# Nanobody substitutions against a DUF6907 domain-containing protein from Nocardioides

Target sequence: MESSRPTWLDEPCPSWCLREHDEDDHPEDREHRGEPVDLAVVATGEDAVPVTDALAPLDLIVQLHRRVGAPVEWVSIEPAEARQPRLALTRGSARALATALRRVEGHPGPGSLVEIPDDLSSG

Starting nanobody, numbered sequentially rather than by an antibody scheme: QVQLVESGGGLVRPGGSLRLSCAASGSLRHFDRMGWYRQAPGKQRELVARISYAGSTNYADSVKGRFTISRDNAKNAVYLQMNSLKPEDTAVYYCNAKALNREGEEYWGQGTQVTVSS

Computed backbone of the complex, before any changes:
Amino acid sequence: MESSRPTWLDEPCPSWCLREHDEDDHPEDREHRGEPVDLAVVATGEDAVPVTDALAPLDLIVQLHRRVGAPVEWVSIEPAEARQPRLALTRGSARALATALRRVEGHPGPGSLVEIPDDLSSG
Amino acid sequence: QVQLVESGGGLVRPGGSLRLSCAASGSLRHFDRMGWYRQAPGKQRELVARISYAGSTNYADSVKGRFTISRDNAKNAVYLQMNSLKPEDTAVYYCNAKALNREGEEYWGQGTQVTVSS
Repeated sequence: MESSRPTWLDEPCPSWCLREHDEDDHPEDREHRGEPVDLAVVATGEDAVPVTDALAPLDLIVQLHRRVGAPVEWVSIEPAEARQPRLALTRGSARALATALRRVEGHPGPGSLVEIPDDLSSG
Repeated sequence: QVQLVESGGGLVRPGGSLRLSCAASGSLRHFDRMGWYRQAPGKQRELVARISYAGSTNYADSVKGRFTISRDNAKNAVYLQMNSLKPEDTAVYYCNAKALNREGEEYWGQGTQVTVSS
């Protein structure tokens, strides 16, 4: 009849999964995938020296995924055209990366306290 | 909004080849499964070939070895290379794609006629 669960899928879908799983899914496609998030960046080319004109616009896709039956949730960052990950992180590592990026970007919150200089934080 | 636009159908003799193309128009950038279905007069619509987001393919038994599906994710296009065509392949061929988003909308093209005859 309609969308019955595939016989090979014996786990509930995570709340973030947007895929409709099918009995005929190839084993390599038996995975959960979340909403693809498009990210337009300007980046350097491979091995480019930052002072060159090697800057290029690049469309990246950021997406949460997990193999059916596997314990680890992954966040992939990959070019839209190549579908080959530039980086694949566990979900926890992706969270840590987000925190690090905010710190490096130097984004103080509204009304926040002045940050202590680095030489004091080492004590 | 989103429209699937097919091309490449036509009349061909047995043993010939055709290449069907289908491209999504509009702002939607991400599709899960894309594929081709066909319907001959008086028959139910049947899957011909399907290709997943990751590039894995499924084919109907009647076309294995003769047809090849491929996709270009940057162009949101799907293609069907049809070789060694037989009169039994005569049908209207429909492009199909499912959006990979919260709505999960499924889109169908209007169809393109493929006729294989002497």

All structures and all effects of sequence changes described here were computed predictions, not measurements.

## The CDR loops around target R19 and D29

The first variant, D32->M in CDR1, had greatly compromised predicted affinity. Binder D32 had formed a salt bridge with target R19, which neutral methionine cannot do. The variant could not be placed reliably on the target, so the lost charge pair was only a likely explanation. The starting design remained the incumbent.

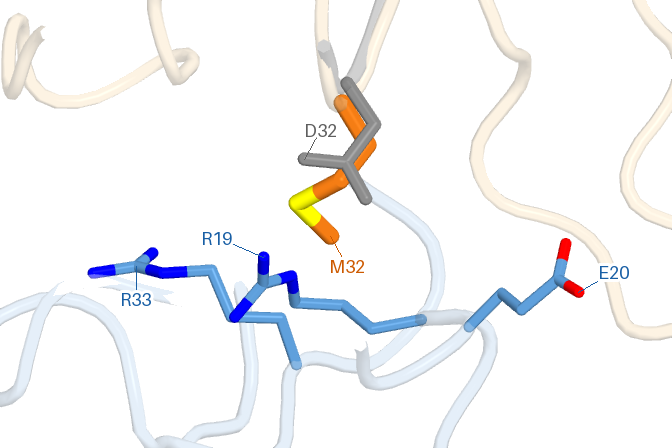
D32->M overlaid on the earlier pose, with the old side chain gray, the new one orange, and target R19, E20 and R33 blue. Throughout, dashed lines are the polar contacts of just the one model drawn; the text follows the consensus of the predictions, so the two can differ.

L100->F in CDR3 left predicted binding about unchanged. Leucine lay against target L18, R19 and P36; phenylalanine kept these neighbours and reached target R33, while the binder's own R33 gained a salt bridge to target D22. The extra contacts brought no evident benefit, and leucine stayed.

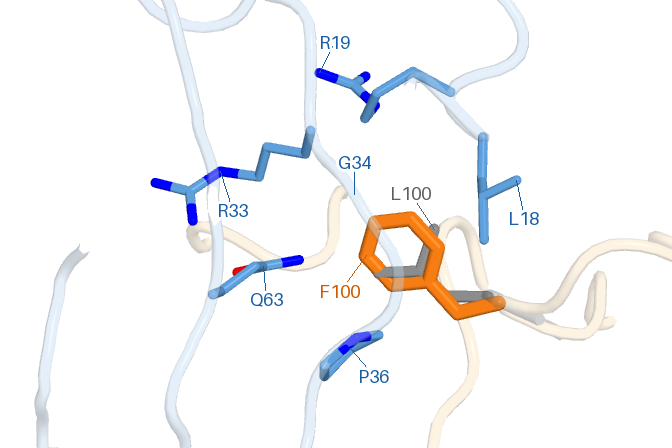
L100->F among target L18, R19, R33 and P36.

With S56->N in CDR2, affinity was expected to increase. Serine rested on target H26 and hydrogen-bonded to target D29. Asparagine did both and also packed against D29, suggesting that the longer polar side chain improved the fit without sacrificing the bond. This variant became the incumbent.

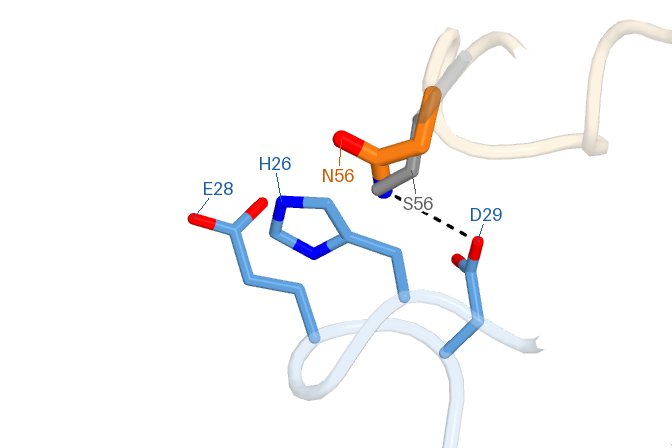
S56->N beside target H26, E28 and D29.

The R33->D form of the binder was predicted to grip far less tightly and was dropped. This CDR1 arginine had bonded to the backbone of target E20 and paired with target D25. Aspartate instead put a negative charge beside D25, probably repelling it, and binder K98 lost its packing against E20.

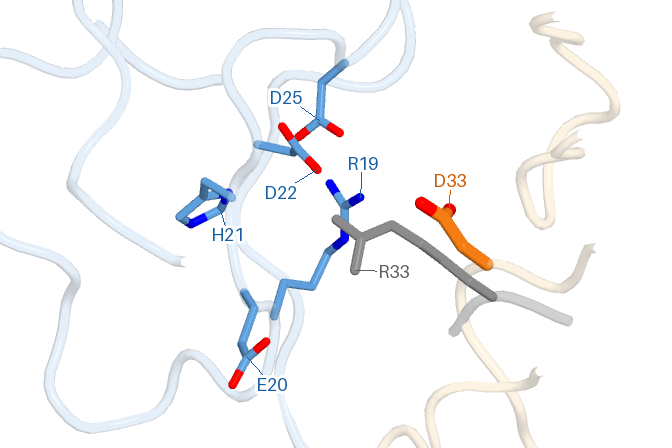
Binder R33->D near target E20, D22 and D25.

## The loops facing target L18, H26 and P36

Modelled affinity fell when L100->F and R102->G were combined in CDR3. Phenylalanine kept target P36 but traded target L18 and R19 for target R33. Glycine made a backbone hydrogen bond with L18, which arginine had only grazed. Binder R33 and R50 gained salt bridges to target D22 and D24, respectively, while binder K98 stopped packing against target E20. This variant could not separate the two effects, and neither substitution was kept.

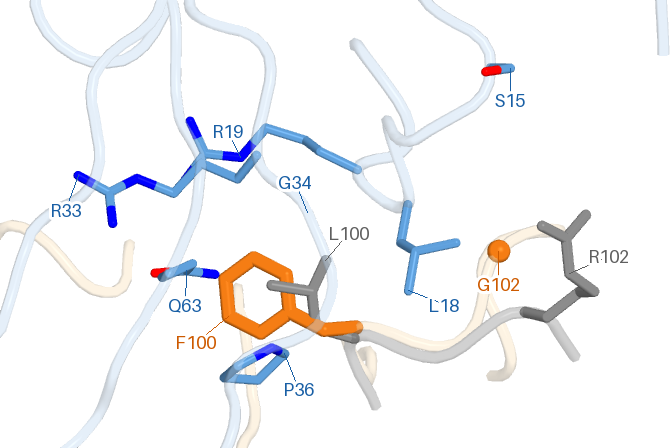
L100->F and R102->G with target L18, R19, R33 and P36.

R102->G alone also weakened predicted binding, so it may have accounted for the pair's decline. Both arginine and glycine merely brushed target L18, leaving the result unexplained by contacts. Glycine might have made the loop too flexible. Arginine was retained.

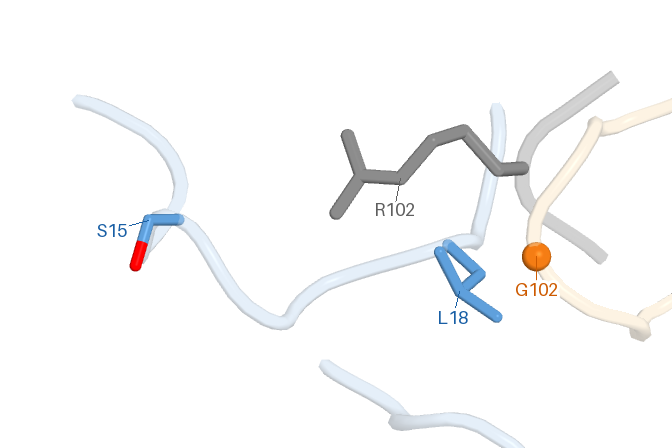
R102->G near target S15 and L18.

With N56->L, affinity was expected to decrease. Leucine still lay against target H26 and D29 and added target E28, but it could not make the hydrogen bond to D29 that serine and asparagine had shared. That bond apparently mattered more than added hydrophobic contact on this acidic patch, and asparagine stayed.

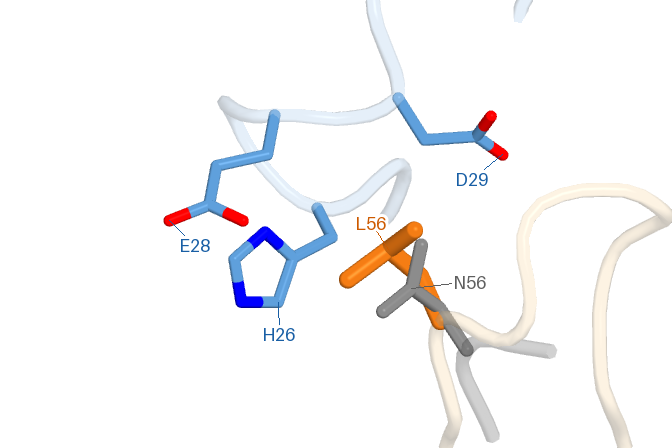
N56->L beside target H26, E28 and D29.

The binder carrying H30->M and L100->F held the target less tightly in the prediction and was set aside. In CDR1, histidine had touched target P36 and hydrogen-bonded to target D38; methionine lost D38 and lay against P36 and target I61. Phenylalanine again exchanged target L18 and R19 for target R33, and binder R102 gained a bond to the backbone of target S15. Either substitution, or their combination, could have been responsible.

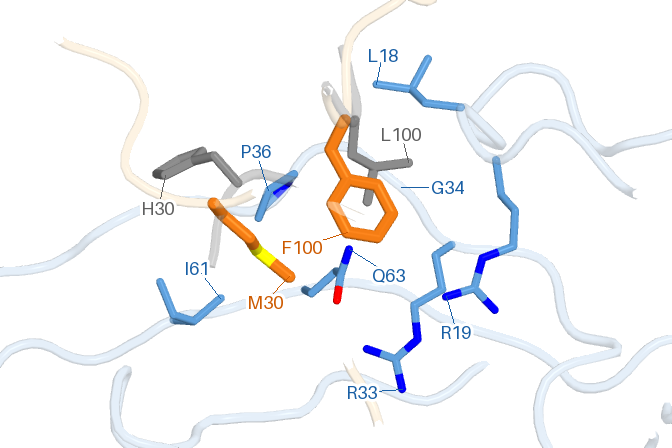
H30->M and L100->F with target L18, R19, R33, P36 and I61.

## CDR2 and CDR3 near target R83 and L18

Predicted affinity improved with Y53->D and N58->W together in CDR2. Tyrosine had lacked a consistent partner, whereas aspartate formed salt bridges with target R19 and R83, despite lying near the like charge of target D29. Tryptophan replaced a hydrogen bond to the backbone of target D24 with packing against that residue. Binder R29 also switched its salt bridge from target D38 to target E78, moving near target R33. Charge pairing and aromatic packing were both plausible contributors, but neither was isolated. Both substitutions entered the incumbent.

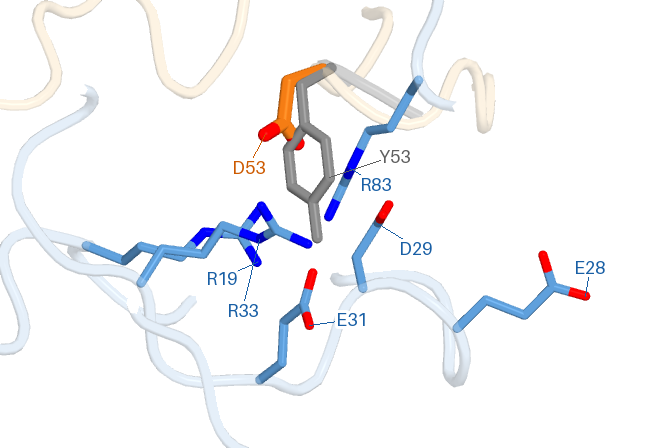
Y53->D among target R19, D29 and R83.

R102->K made essentially no difference to computed binding. Lysine, like arginine, only skimmed target L18, and it preserved a long, positively charged side chain where glycine had removed one. The incumbent was unchanged.

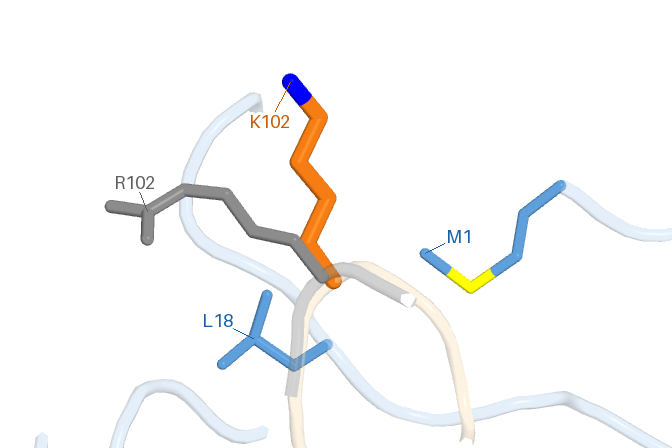
R102->K with target M1 and L18.

With N101->I in CDR3, affinity was predicted to drop. Asparagine had scarcely met target L18, while isoleucine settled against target E35. Binder H30 gained contact with target I61, but binder R33 moved against the like-charged target R19, and binder R29 lost its packing on target I61 and E78. These shifts may have outweighed the new contacts, and the variant was discarded.

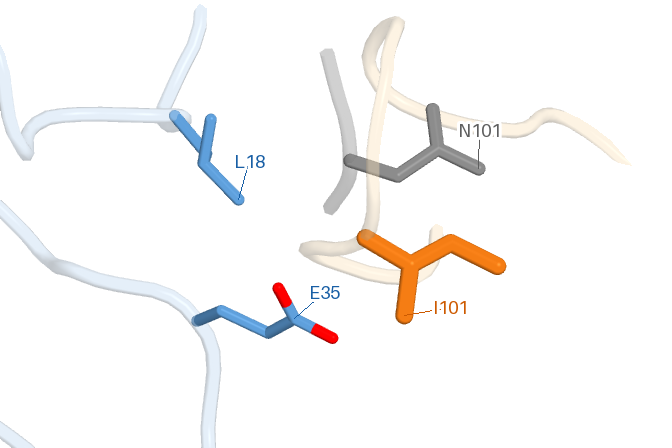
N101->I with target L18 and E35.

The A54->W form had a looser modelled grip and was not kept. The small CDR2 alanine had lightly touched target D29 and R83; tryptophan reached target E31, R33, H65 and R86, and binder D53 gained a salt bridge to target R33. However, binder R29 again lost its packing on target I61 and E78, and binder R33 approached target R19. The bulky ring seemed to gain its contacts at the expense of others.

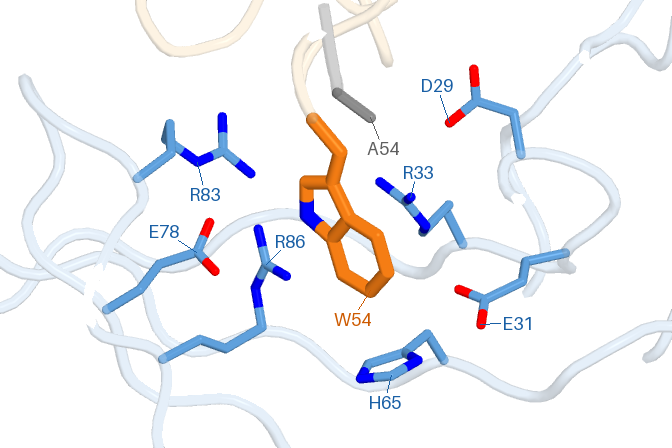
A54->W among target E31, R33, H65 and R86.

## CDR1 against the target's strands

Computed affinity declined with R29->S. Arginine had packed against target I61, E78 and A80, formed a salt bridge with E78 and bonded to the backbone of target P79. Serine retained only I61, although binder D53 gained a salt bridge to target R33. Arginine's reach and charge apparently outweighed its proximity to the positive target R33 and R83, and it stayed.

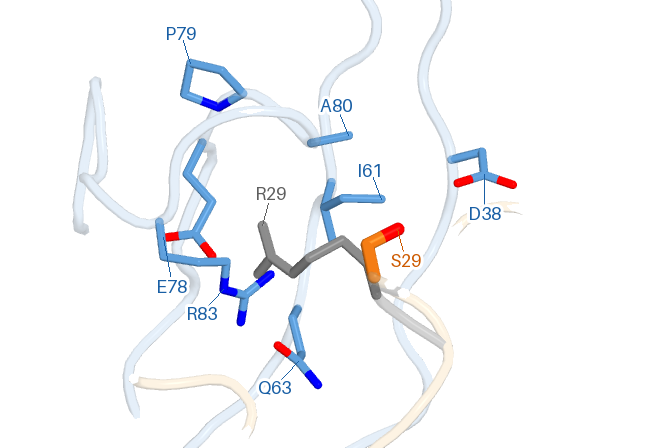
R29->S near target I61, E78, P79 and A80.

R29->A with N101->M greatly weakened predicted binding, and both were rejected. Alanine touched target A80 and made a backbone hydrogen bond to target R83, but lost target I61, E78 and P79. Methionine, like asparagine, hardly reached target L18. Among other shifts, binder H30 stopped packing against target D38, while binder D53 and L100 picked up target R33. The contacts pointed toward the loss of arginine, though a contribution from methionine could not be excluded.

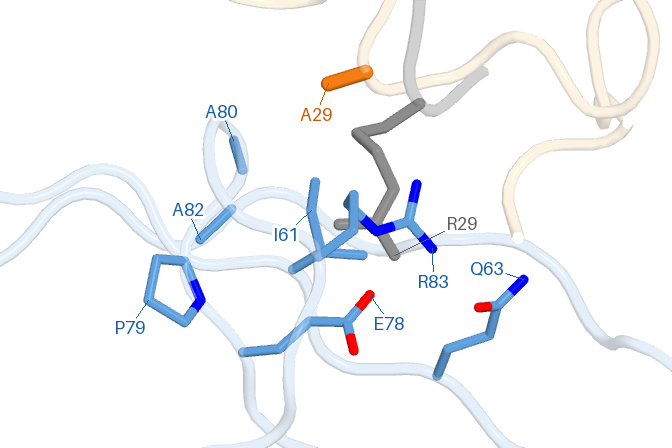
R29->A near target I61, E78, A80 and R83.

With H30->M alone, affinity was expected to stay about the same. Methionine kept target P36 but gave up the packing and hydrogen bond with target D38, while binder N101 gained contact with target E35. The D38 bond therefore looked dispensable, at least in this incumbent. With no clear gain, histidine remained.

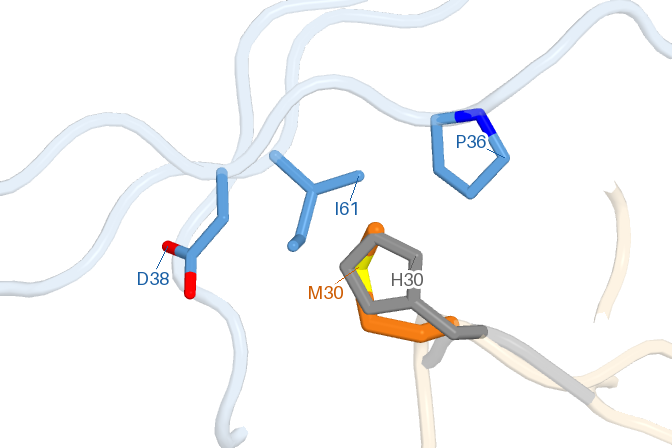
H30->M beside target P36, D38 and I61.

## CDR1 and CDR2 at target D25, D29 and E78

The R33->Y form of the binder was predicted to grip more tightly and became the incumbent. Tyrosine replaced the salt bridge to target D25 with a hydrogen bond and gave up the bond to the backbone of target E20. Binder R29 also lost its packing on target E78, though their salt bridge survived. The contacts alone did not explain the gain. A neutral donor may have satisfied D25 without repelling nearby target R19, which would also fit aspartate's poor showing beside D25.

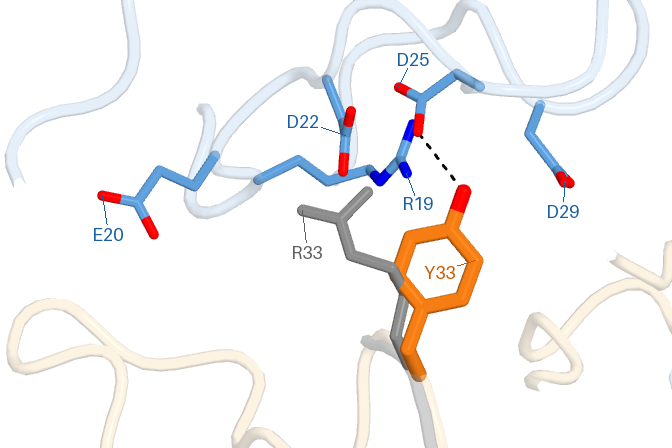
Binder R33->Y near target R19, E20 and D25.

Predicted affinity was severely compromised by S52->P in CDR2. Serine had hydrogen-bonded to target D29, whereas proline made only glancing contact with target R19 and D29. A new backbone bond from binder N56 to D29 did not compensate. Proline removed the hydroxyl and may also have distorted the loop, so serine was kept.

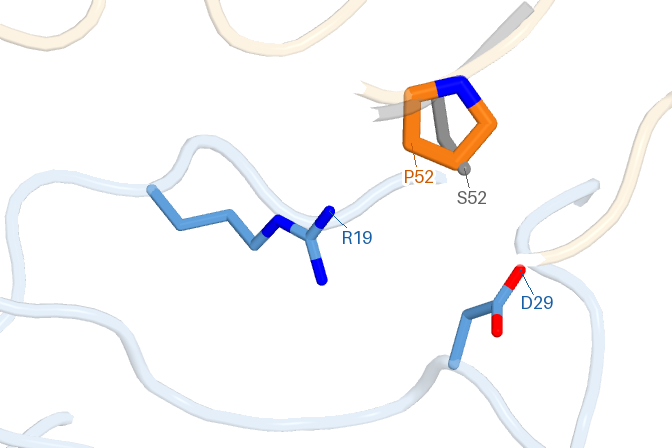
S52->P beside target R19 and D29.

R29->I sharply weakened modelled binding and was discarded. Isoleucine found no stable partner, losing arginine's contacts with target I61, E78, P79 and A80. Binder A54 and framework N73 also came away from target R83 and E81, respectively. Binder H30 gained target I61 and binder D53 gained salt bridges to target R19 and R33, but a branched hydrophobic residue seemed a poor replacement for a long cation.

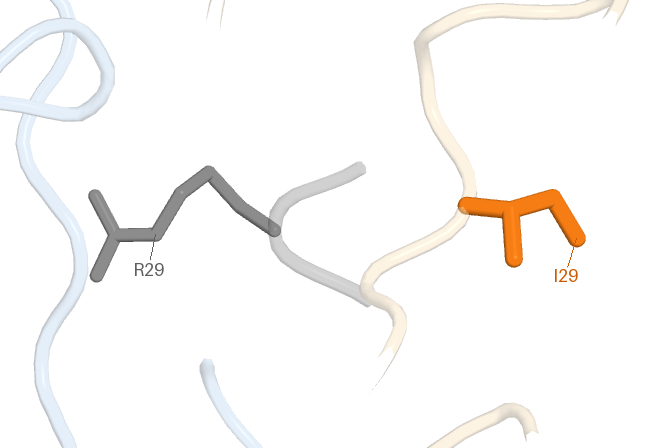
R29->I, with the earlier binder overlaid on the new pose and no target residue close enough to draw.

## The whole interface

The best design carried R33->Y, Y53->D, S56->N and N58->W. It was predicted to bind far better than the starting nanobody, with a confidently modelled interface.

Final sequence: QVQLVESGGGLVRPGGSLRLSCAASGSLRHFDYMGWYRQAPGKQRELVARISDAGNTWYADSVKGRFTISRDNAKNAVYLQMNSLKPEDTAVYYCNAKALNREGEEYWGQGTQVTVSS

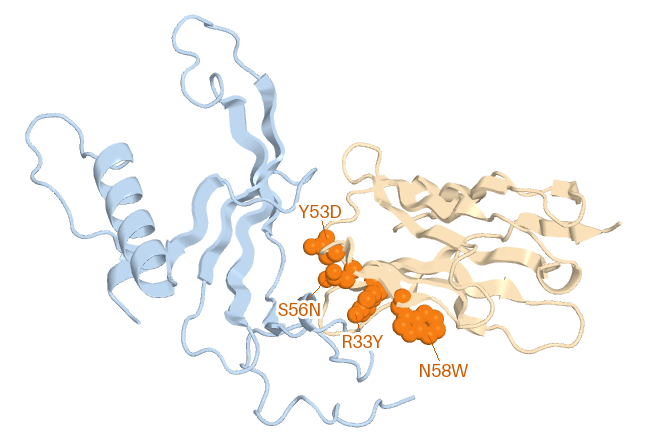
The final complex, with the target pale blue, the binder pale orange and the side chains that differ from the start as orange spheres.

In CDR1, the predictions favored arginine at binder position 29 to reach target E78 and the P79 backbone, aspartate at 32 to pair with target R19, and tyrosine at 33 as a neutral donor to target D25. In CDR2, they favored serine at 52 and asparagine at 56, both bonding to target D29, and a small residue at 54. Aspartate at 53, facing target R83, and tryptophan at 58, against target D24, were favored as a pair.

Binder positions 30 and 100 tolerated methionine and phenylalanine separately, although the combination fared worse, and 102 accepted lysine but suffered with glycine. The salt bridges from binder R50 and K98 to target D22 and E20 were present at the start and the end, but were never tested by substitution.

The predictions argued against shortening binder R29, placing an acid beside target D25, stripping hydrogen-bond donors from around target D29, and introducing tryptophan at binder position 54 or isoleucine at 101. On this highly charged surface, they favored well-matched polar partners, and added bulk did not pay when it displaced them.